The target was an XRE family transcriptional regulator from Bradyrhizobium, possibly just one domain of it.

Target sequence: MTIHPAIRLLIAEIEVFRGKTGMSSTAFGTLSLNDPKFVSDLHKGRTPSLSTMDKVRAFMQANDRAPSEHAGAA

Starting nanobody (VHH), numbered sequentially rather than by an antibody scheme: QVQLVESGGGLVQAGGSLRLSCAASGFTLSRYTMHWYRQAPGKEREWVAAIISITGSTHYADSVKGRFTISRDNAKNTVYLQMNSLKPEDTAVYYCNVEVFIGGDGDDDYWGQGTQVTVSS

Here is the predicted structure of the unmutated complex.
Amino acid sequence: MTIHPAIRLLIAEIEVFRGKTGMSSTAFGTLSLNDPKFVSDLHKGRTPSLSTMDKVRAFMQANDRAPSEHAGAA
Amino acid sequence: QVQLVESGGGLVQAGGSLRLSCAASGFTLSRYTMHWYRQAPGKEREWVAAIISITGSTHYADSVKGRFTISRDNAKNTVYLQMNSLKPEDTAVYYCNVEVFIGGDGDDDYWGQGTQVTVSS
């Protein structure tokens, strides 16, 4: 099954965000959407609604900080 | 059993190059996003690079962009980190990491034991 290009882009954005923040897939789904399966479901080819994609991107924008550099610097 | 083994670390002069390898077993590497992290003494672990499972696209921390390249060889089930123009601040233990969804939707987070990179000035 081929995953739609827009969903592939969202997956890449999420994976980079998770790498930068140290957040697990389950924590990401829980904190952004109260859906701990969200990330794994995307990898399985499920397609979220446009409003869900907007919520996820808004969550990443609001939390897009490198925690290691900020935690020490104040 | 999922296992990640890093290799290729060592001592190198500033401006030099190293290539790290991360050999994976127990899963098909191309199906999952692979990350490199590093940790210098007294600092928190820092994300370095990722290669995305579905697209194969590559992404980097700002501190390493243009100097480091992540790649994979699916036939060897191995991920690489080519590190060029090395600086003393790149000195760290380098780890590869994968999150695998075995048997469901839970987090199965795996780390290698790490490989030391030391860059002398």

Nobody measured binding here; every structure and effect described is a computational prediction.

The first candidate was Glu99Asp in the binder's CDR3. Glu99 formed a salt bridge with target Arg18, packed against Ser25 and hydrogen-bonded to it. Relative to the parent, predicted affinity was neither raised nor lowered. The shorter Asp kept a hydrogen bond to Ser25 but lost the salt bridge, while binder Phe101 picked up target Val39. The bridge was apparently dispensable, and the parent stayed.

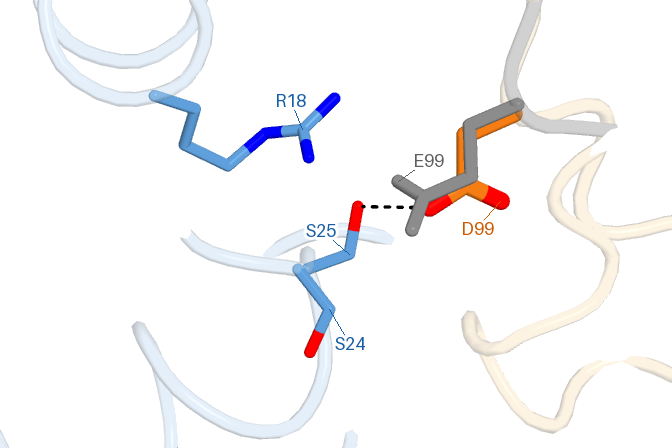
Glu99Asp beside target Arg18, Ser24 and Ser25, with the old side chain gray, the new one orange and target residues blue. Throughout, dashed lines are the polar contacts of just the one model drawn; the text follows the consensus of the predictions, so the two can differ.

Thr33Tyr changed a CDR1 residue that rested against Glu15 on a target helix. The prediction suggested much poorer binding, and the mutation was dropped. No reliable pose emerged, leaving no contacts to inspect, but a large ring may simply not fit where threonine did.

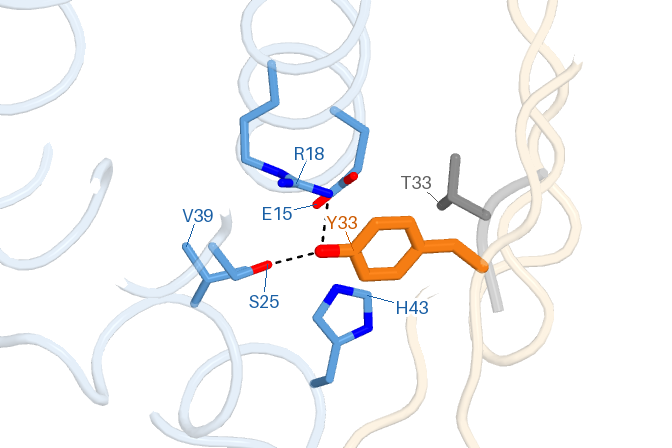
Thr33Tyr with target Glu15, Arg18, Ser25, Val39 and His43.

Asp105Ser replaced a CDR3 residue that was salt-bridged to target Lys37. It left the binder's modelled hold on the target as it was, so the parent was kept. Serine only grazed target Ser40. Exposed charge pairs often gain little over their interactions with water, which could be why losing this one cost nothing evident.

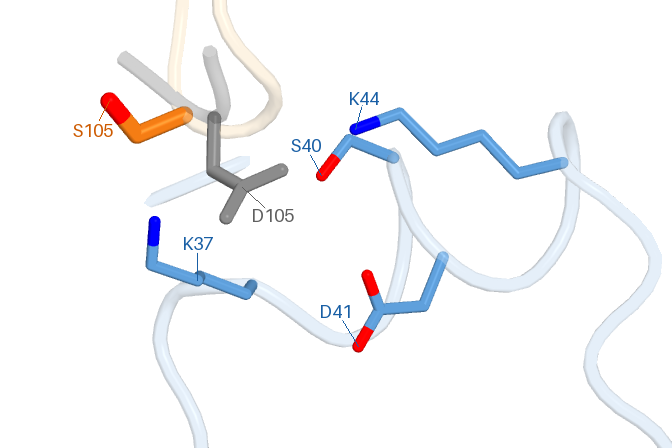
Asp105Ser near target Lys37, Ser40, Asp41 and Lys44.

Ile52Leu altered a CDR2 side chain lying against target Ala12. With it introduced, predicted affinity fell, and Ile52 stayed. Leucine still touched Ala12, so the contacts did not explain the drop. Isoleucine branches closer to the backbone, and that shape may sit better against this helix.

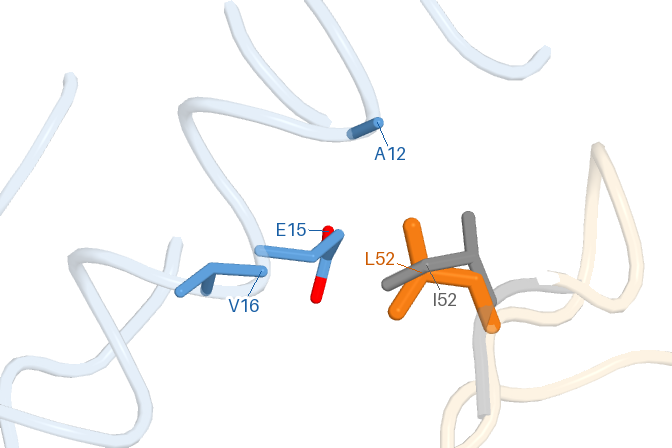
Ile52Leu with target Ala12, Glu15 and Val16.

Ile54Trp, also in CDR2, replaced a residue nestled against target Arg8 and Ile11. Relative to the parent, this was predicted to be a far poorer binder and was set aside. The complex could not be modelled with confidence. Tryptophan is hydrophobic too, but it was probably too bulky for this spot.

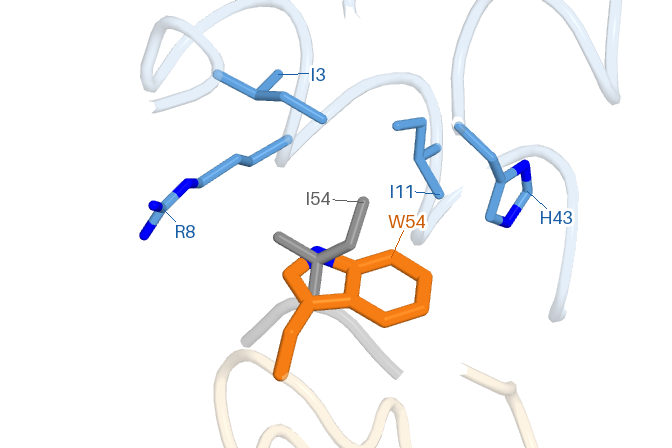
Ile54Trp laid onto the parent's pose, with target Ile3, Arg8, Ile11 and His43.

Consider Asp105Lys, which reversed the charge of the binder residue paired with target Lys37. Computed affinity was essentially unchanged, and so was the parent. The lysine made no lasting contact with the target. Since acidic, neutral and basic side chains fared alike, position 105 seemed to contribute little.

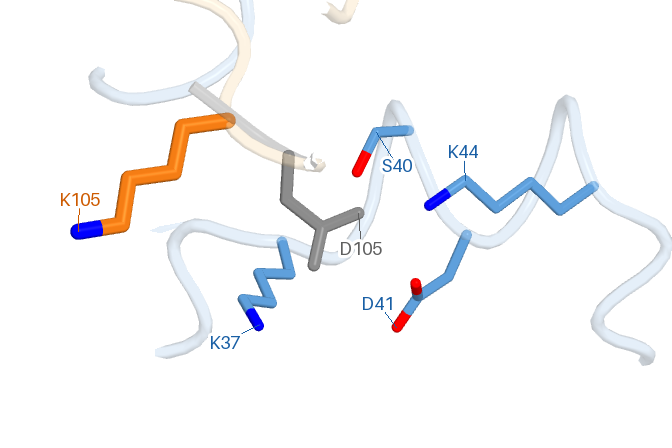
Asp105Lys near target Lys37, Ser40, Asp41 and Lys44.

His59Thr changed a CDR2 residue that leaned on target Val16. Modelling pointed to poorer binding, so His59 was retained. Threonine still reached Val16, but binder Thr55 lost its contact with target Arg8. The smaller side chain may have changed how CDR2 lay along the helix.

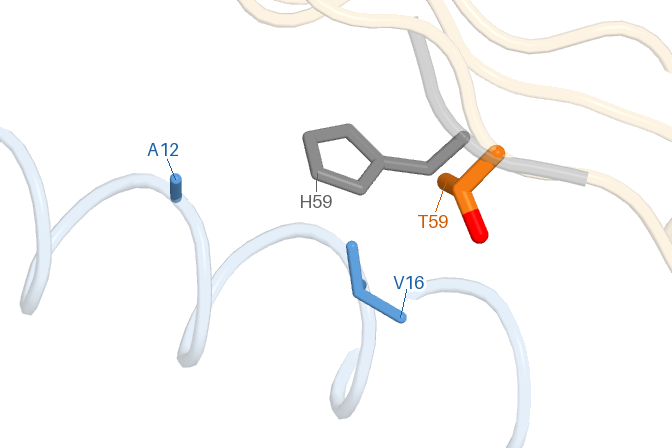
His59Thr with target Ala12 and Val16.

His35Tyr replaced a CDR1 residue that only brushed target Glu15, Arg18 and Gly19. It left the predicted hold tighter, and this candidate became the parent. Tyrosine packed against Glu15 and Gly19 and hydrogen-bonded to the Glu15 backbone. Glycine leaves an open patch on a helix, and the longer aromatic residue seemed able to cover it while placing its hydroxyl against the main chain.

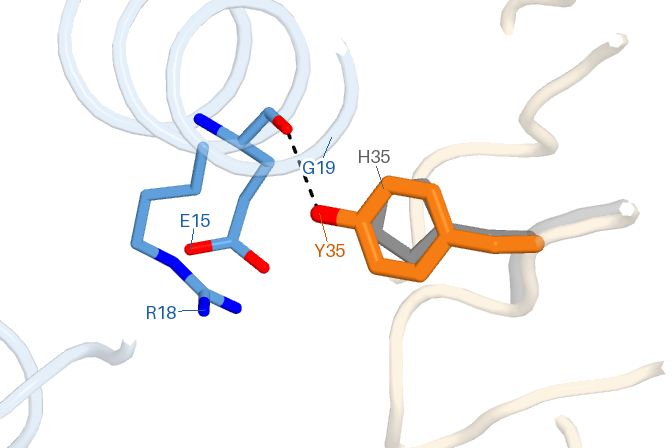
His35Tyr with target Glu15, Arg18 and Gly19.

Thr33Arg put a positive charge on the binder position touching target Glu15. With this mutation, predicted affinity fell sharply, and it was discarded. Despite the prospect of a salt bridge, no convincing pose was found. Tyrosine and arginine differ chemically but are both large, so limited room was the likeliest shared explanation.

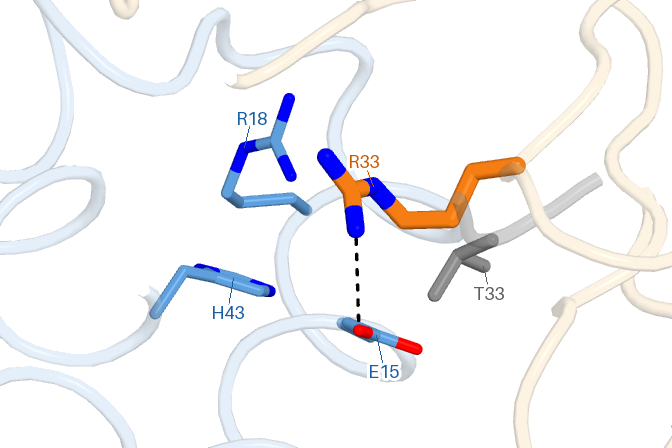
Thr33Arg with target Glu15, Arg18 and His43.

Glu99Trp/Phe101Tyr changed two CDR3 residues together. Glu99 had engaged target Arg18 and Ser25, and Phe101 had lain against Ser25, Ser40 and His43. The pair made a better predicted binder than the parent and was carried forward. Trp99 spread over the target loop of Gly22, Met23 and Ser24, while Tyr101 hydrogen-bonded to Ser25 and packed against Ser40.

The pose also shifted. Binder Tyr35 gained a hydrogen bond to Arg18, Ile52 met Glu15, His59 reached Ala12, and Ile54 left Arg8 and Ile11. Covering the loop while keeping a polar partner for Ser25 plausibly helped, though neither mutation was tried alone and the credit could not be divided.

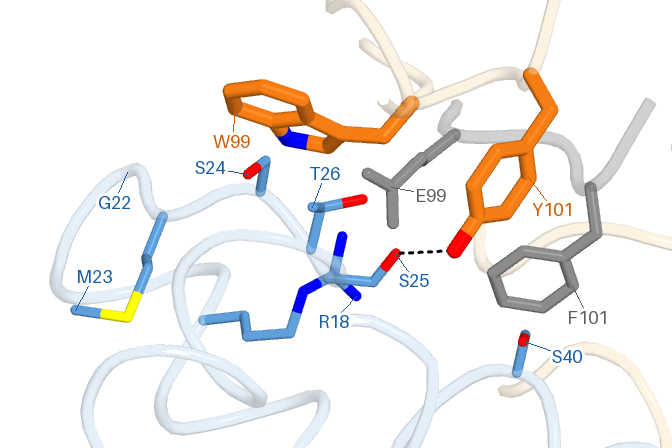
Glu99Trp/Phe101Tyr with target Arg18, Gly22, Met23, Ser24, Ser25, Thr26 and Ser40.

Consider Ile54Tyr/His59Met in CDR2. In the current parent, Ile54 touched target Ile3 and His43, and His59 touched Ala12 and Val16. Predicted affinity was greatly lowered, and neither mutation was kept. There was no trustworthy pose to examine. An aromatic residue at 54 echoed the earlier tryptophan, but His59 had also been sensitive to replacement, so either or both could have been responsible.

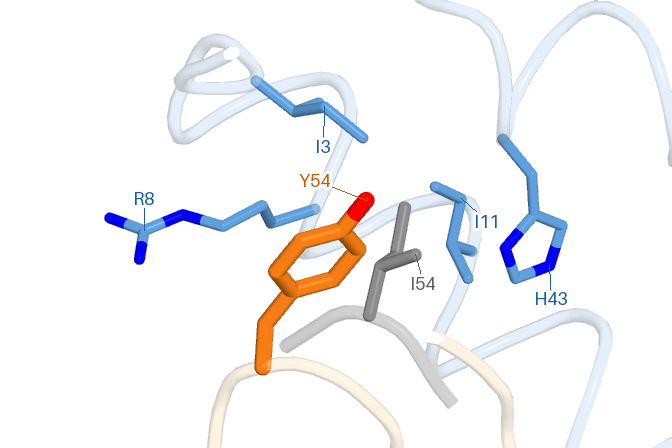
Ile54Tyr from the double mutant, with target Ile3, Arg8, Ile11 and His43.

Ile52Thr put a smaller, polar residue in place of the CDR2 isoleucine now resting on target Glu15. The calculation suggested far poorer binding, and the parent stood. The pose moved, with Thr52 on Ala12 and Ile54 back on Arg8. Binder Tyr35 lost its hydrogen bond to Arg18, and framework residues Tyr37 and Trp47 lost their packing on Gly19 and Val16, respectively. Leucine had kept the bulk and threonine the branching, so this position probably needed both.

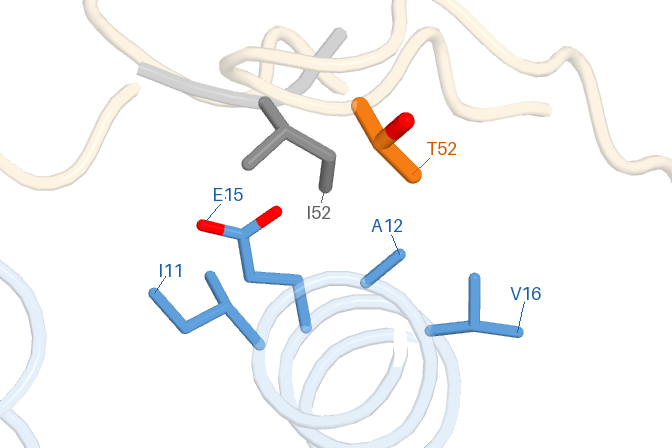
Ile52Thr with target Ile11, Ala12, Glu15 and Val16.

Tyr35Ile replaced the CDR1 ring that covered target Glu15 and Gly19 and hydrogen-bonded to Arg18 and the Glu15 backbone. It left the predicted hold much looser and was rejected. No dependable pose was obtained. Isoleucine has neither the reach nor the hydroxyl of tyrosine, so hydrophobicity alone appeared insufficient.

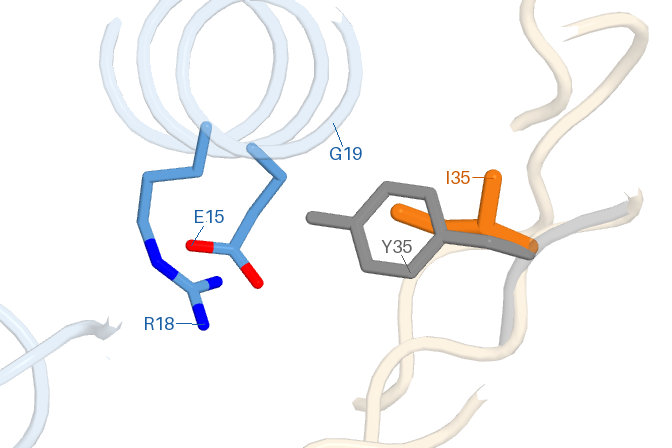
Tyr35Ile laid onto the parent's pose, with target Glu15, Arg18 and Gly19.

Tyr35Phe removed only the hydroxyl from that same binder residue, the group bonding to target Glu15 and Arg18. With it introduced, computed affinity fell steeply, so Tyr35 remained. The ring still packed against Glu15 and Gly19, but both hydrogen bonds were gone. Binder His59 also lost Ala12, and Asp107 lost a salt bridge to Arg18. Together with histidine and isoleucine, this suggested that the site wanted a polar group held at the far end of a full-length ring.

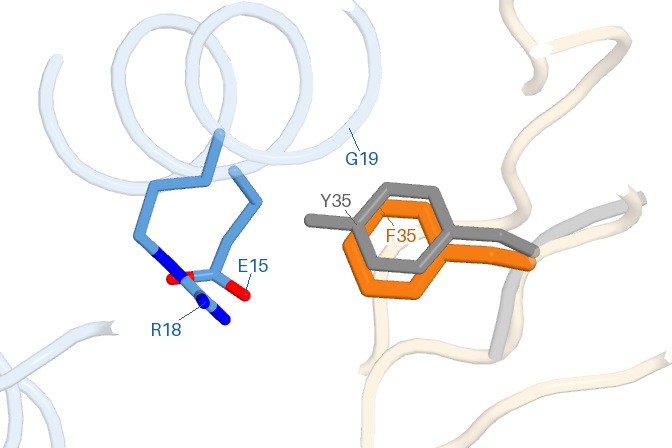
Tyr35Phe with target Glu15, Arg18 and Gly19.

Tyr101His changed the CDR3 residue that hydrogen-bonded to target Ser25 and lay against Ser40. Relative to the parent, it made a much poorer predicted binder and was not kept. Histidine found no stable contact, while binder Trp99 lost Gly22 and His59 lost Ala12. The smaller ring probably could not span the gap, which may have unsettled the rest of the interface.

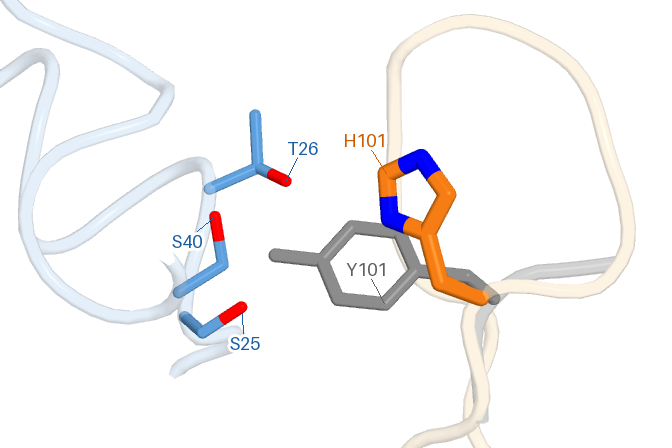
Tyr101His with target Ser25, Thr26 and Ser40.

Consider Asp109Arg, a charge reversal at a CDR3 position with no consistent target contact. Predicted affinity was raised, and this became the new parent. Arginine only skimmed target Gly22, too little to explain the gain. Removing one acid from an aspartate-rich loop might have changed its conformation or electrostatics, but that is a guess.

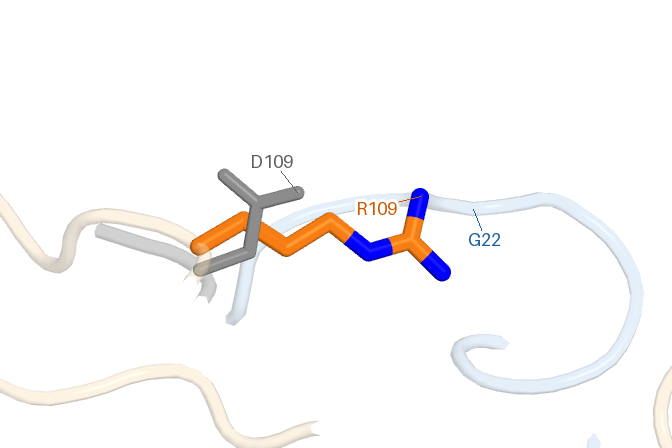
Asp109Arg near target Gly22.

Ser53Glu replaced a CDR2 serine that hydrogen-bonded to target His43. The model suggested poorer binding, so Ser53 stayed. Glutamate hardly reached His43. Binder Ile54 gained contacts with Arg8 and Ile11, but Trp47 lost Val16, Ile52 lost Glu15, and the Asp107 backbone lost a hydrogen bond to Thr26. The longer, charged side chain seemed to trade a well-placed bond for a less favorable fit.

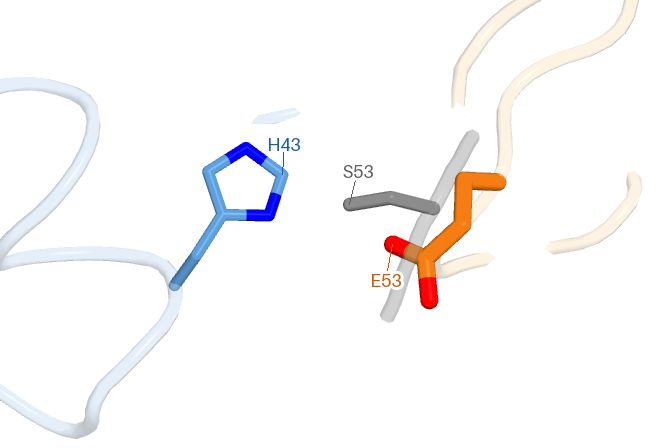
Ser53Glu with target His43.

Gly106Tyr added a ring at a CDR3 position that had only glanced off target Thr26. It left the modelled hold looser and was not adopted. Tyrosine packed against Thr26, and the backbone of binder Asp105 gained a hydrogen bond to it, so the contacts did not account for the decline. The loop may have relied on backbone angles that glycine adopts most easily.

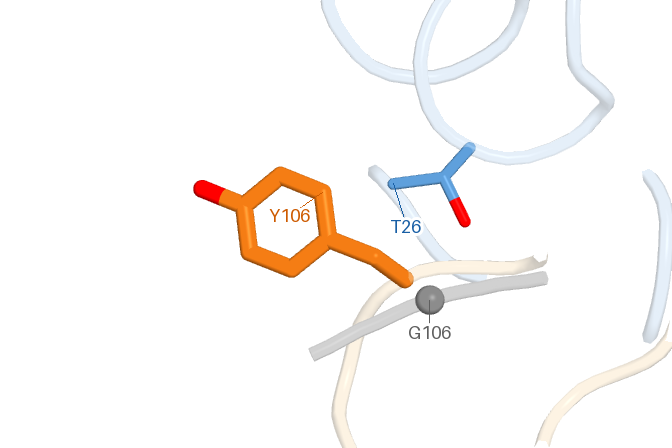
Gly106Tyr with target Thr26.

The best design overall carried His35Tyr/Glu99Trp/Phe101Tyr/Asp109Arg. It was predicted to bind far better than the starting nanobody, with a confidently modelled interface.

Final sequence: QVQLVESGGGLVQAGGSLRLSCAASGFTLSRYTMYWYRQAPGKEREWVAAIISITGSTHYADSVKGRFTISRDNAKNTVYLQMNSLKPEDTAVYYCNVWVYIGGDGDDRYWGQGTQVTVSS

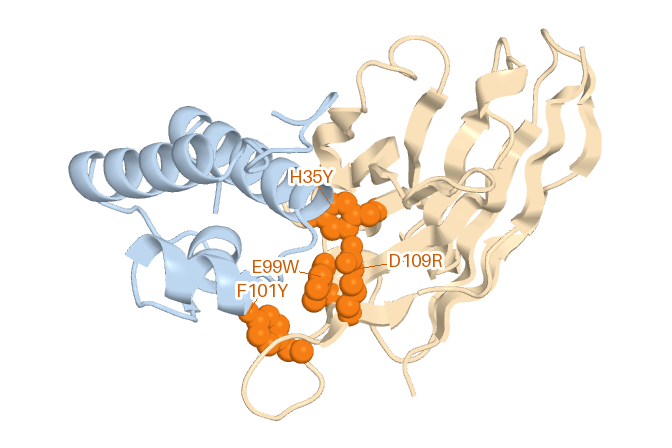
The whole final complex, with the target pale blue, the binder pale orange and side chains that differ from the start shown as orange spheres.

On the target helix running through Glu15 and Gly19, the predictions favored tyrosine at binder position 35, with its ring on the helix and its hydroxyl bonded to the backbone. Around it they favored a small Thr33, a branched hydrophobic Ile52 and His59 over Ala12 and Val16. Framework Tyr37 and Trp47 completed the cover around Gly19, though neither was varied. Near target His43 and Ile3, the preferred binder residues were a short polar Ser53 and a compact aliphatic Ile54.

Across target Gly22 to Thr26, the predictions favored Trp99 and Tyr101 together, a broad ring on the loop and a long hydrogen-bonding ring by Ser25 and Ser40. Binder Asp107, also never varied, paired with Arg18 and bonded to Ser25 and Thr26. Arginine was preferred to aspartate at 109 for unclear reasons, while charge at 105 made little difference.

The predictions argued against bulk at binder positions 33, 54 and 106, a long acidic residue at 53, leucine or threonine at 52, smaller rings or side chains at 59 and 101, and any loss of the Tyr35 hydroxyl.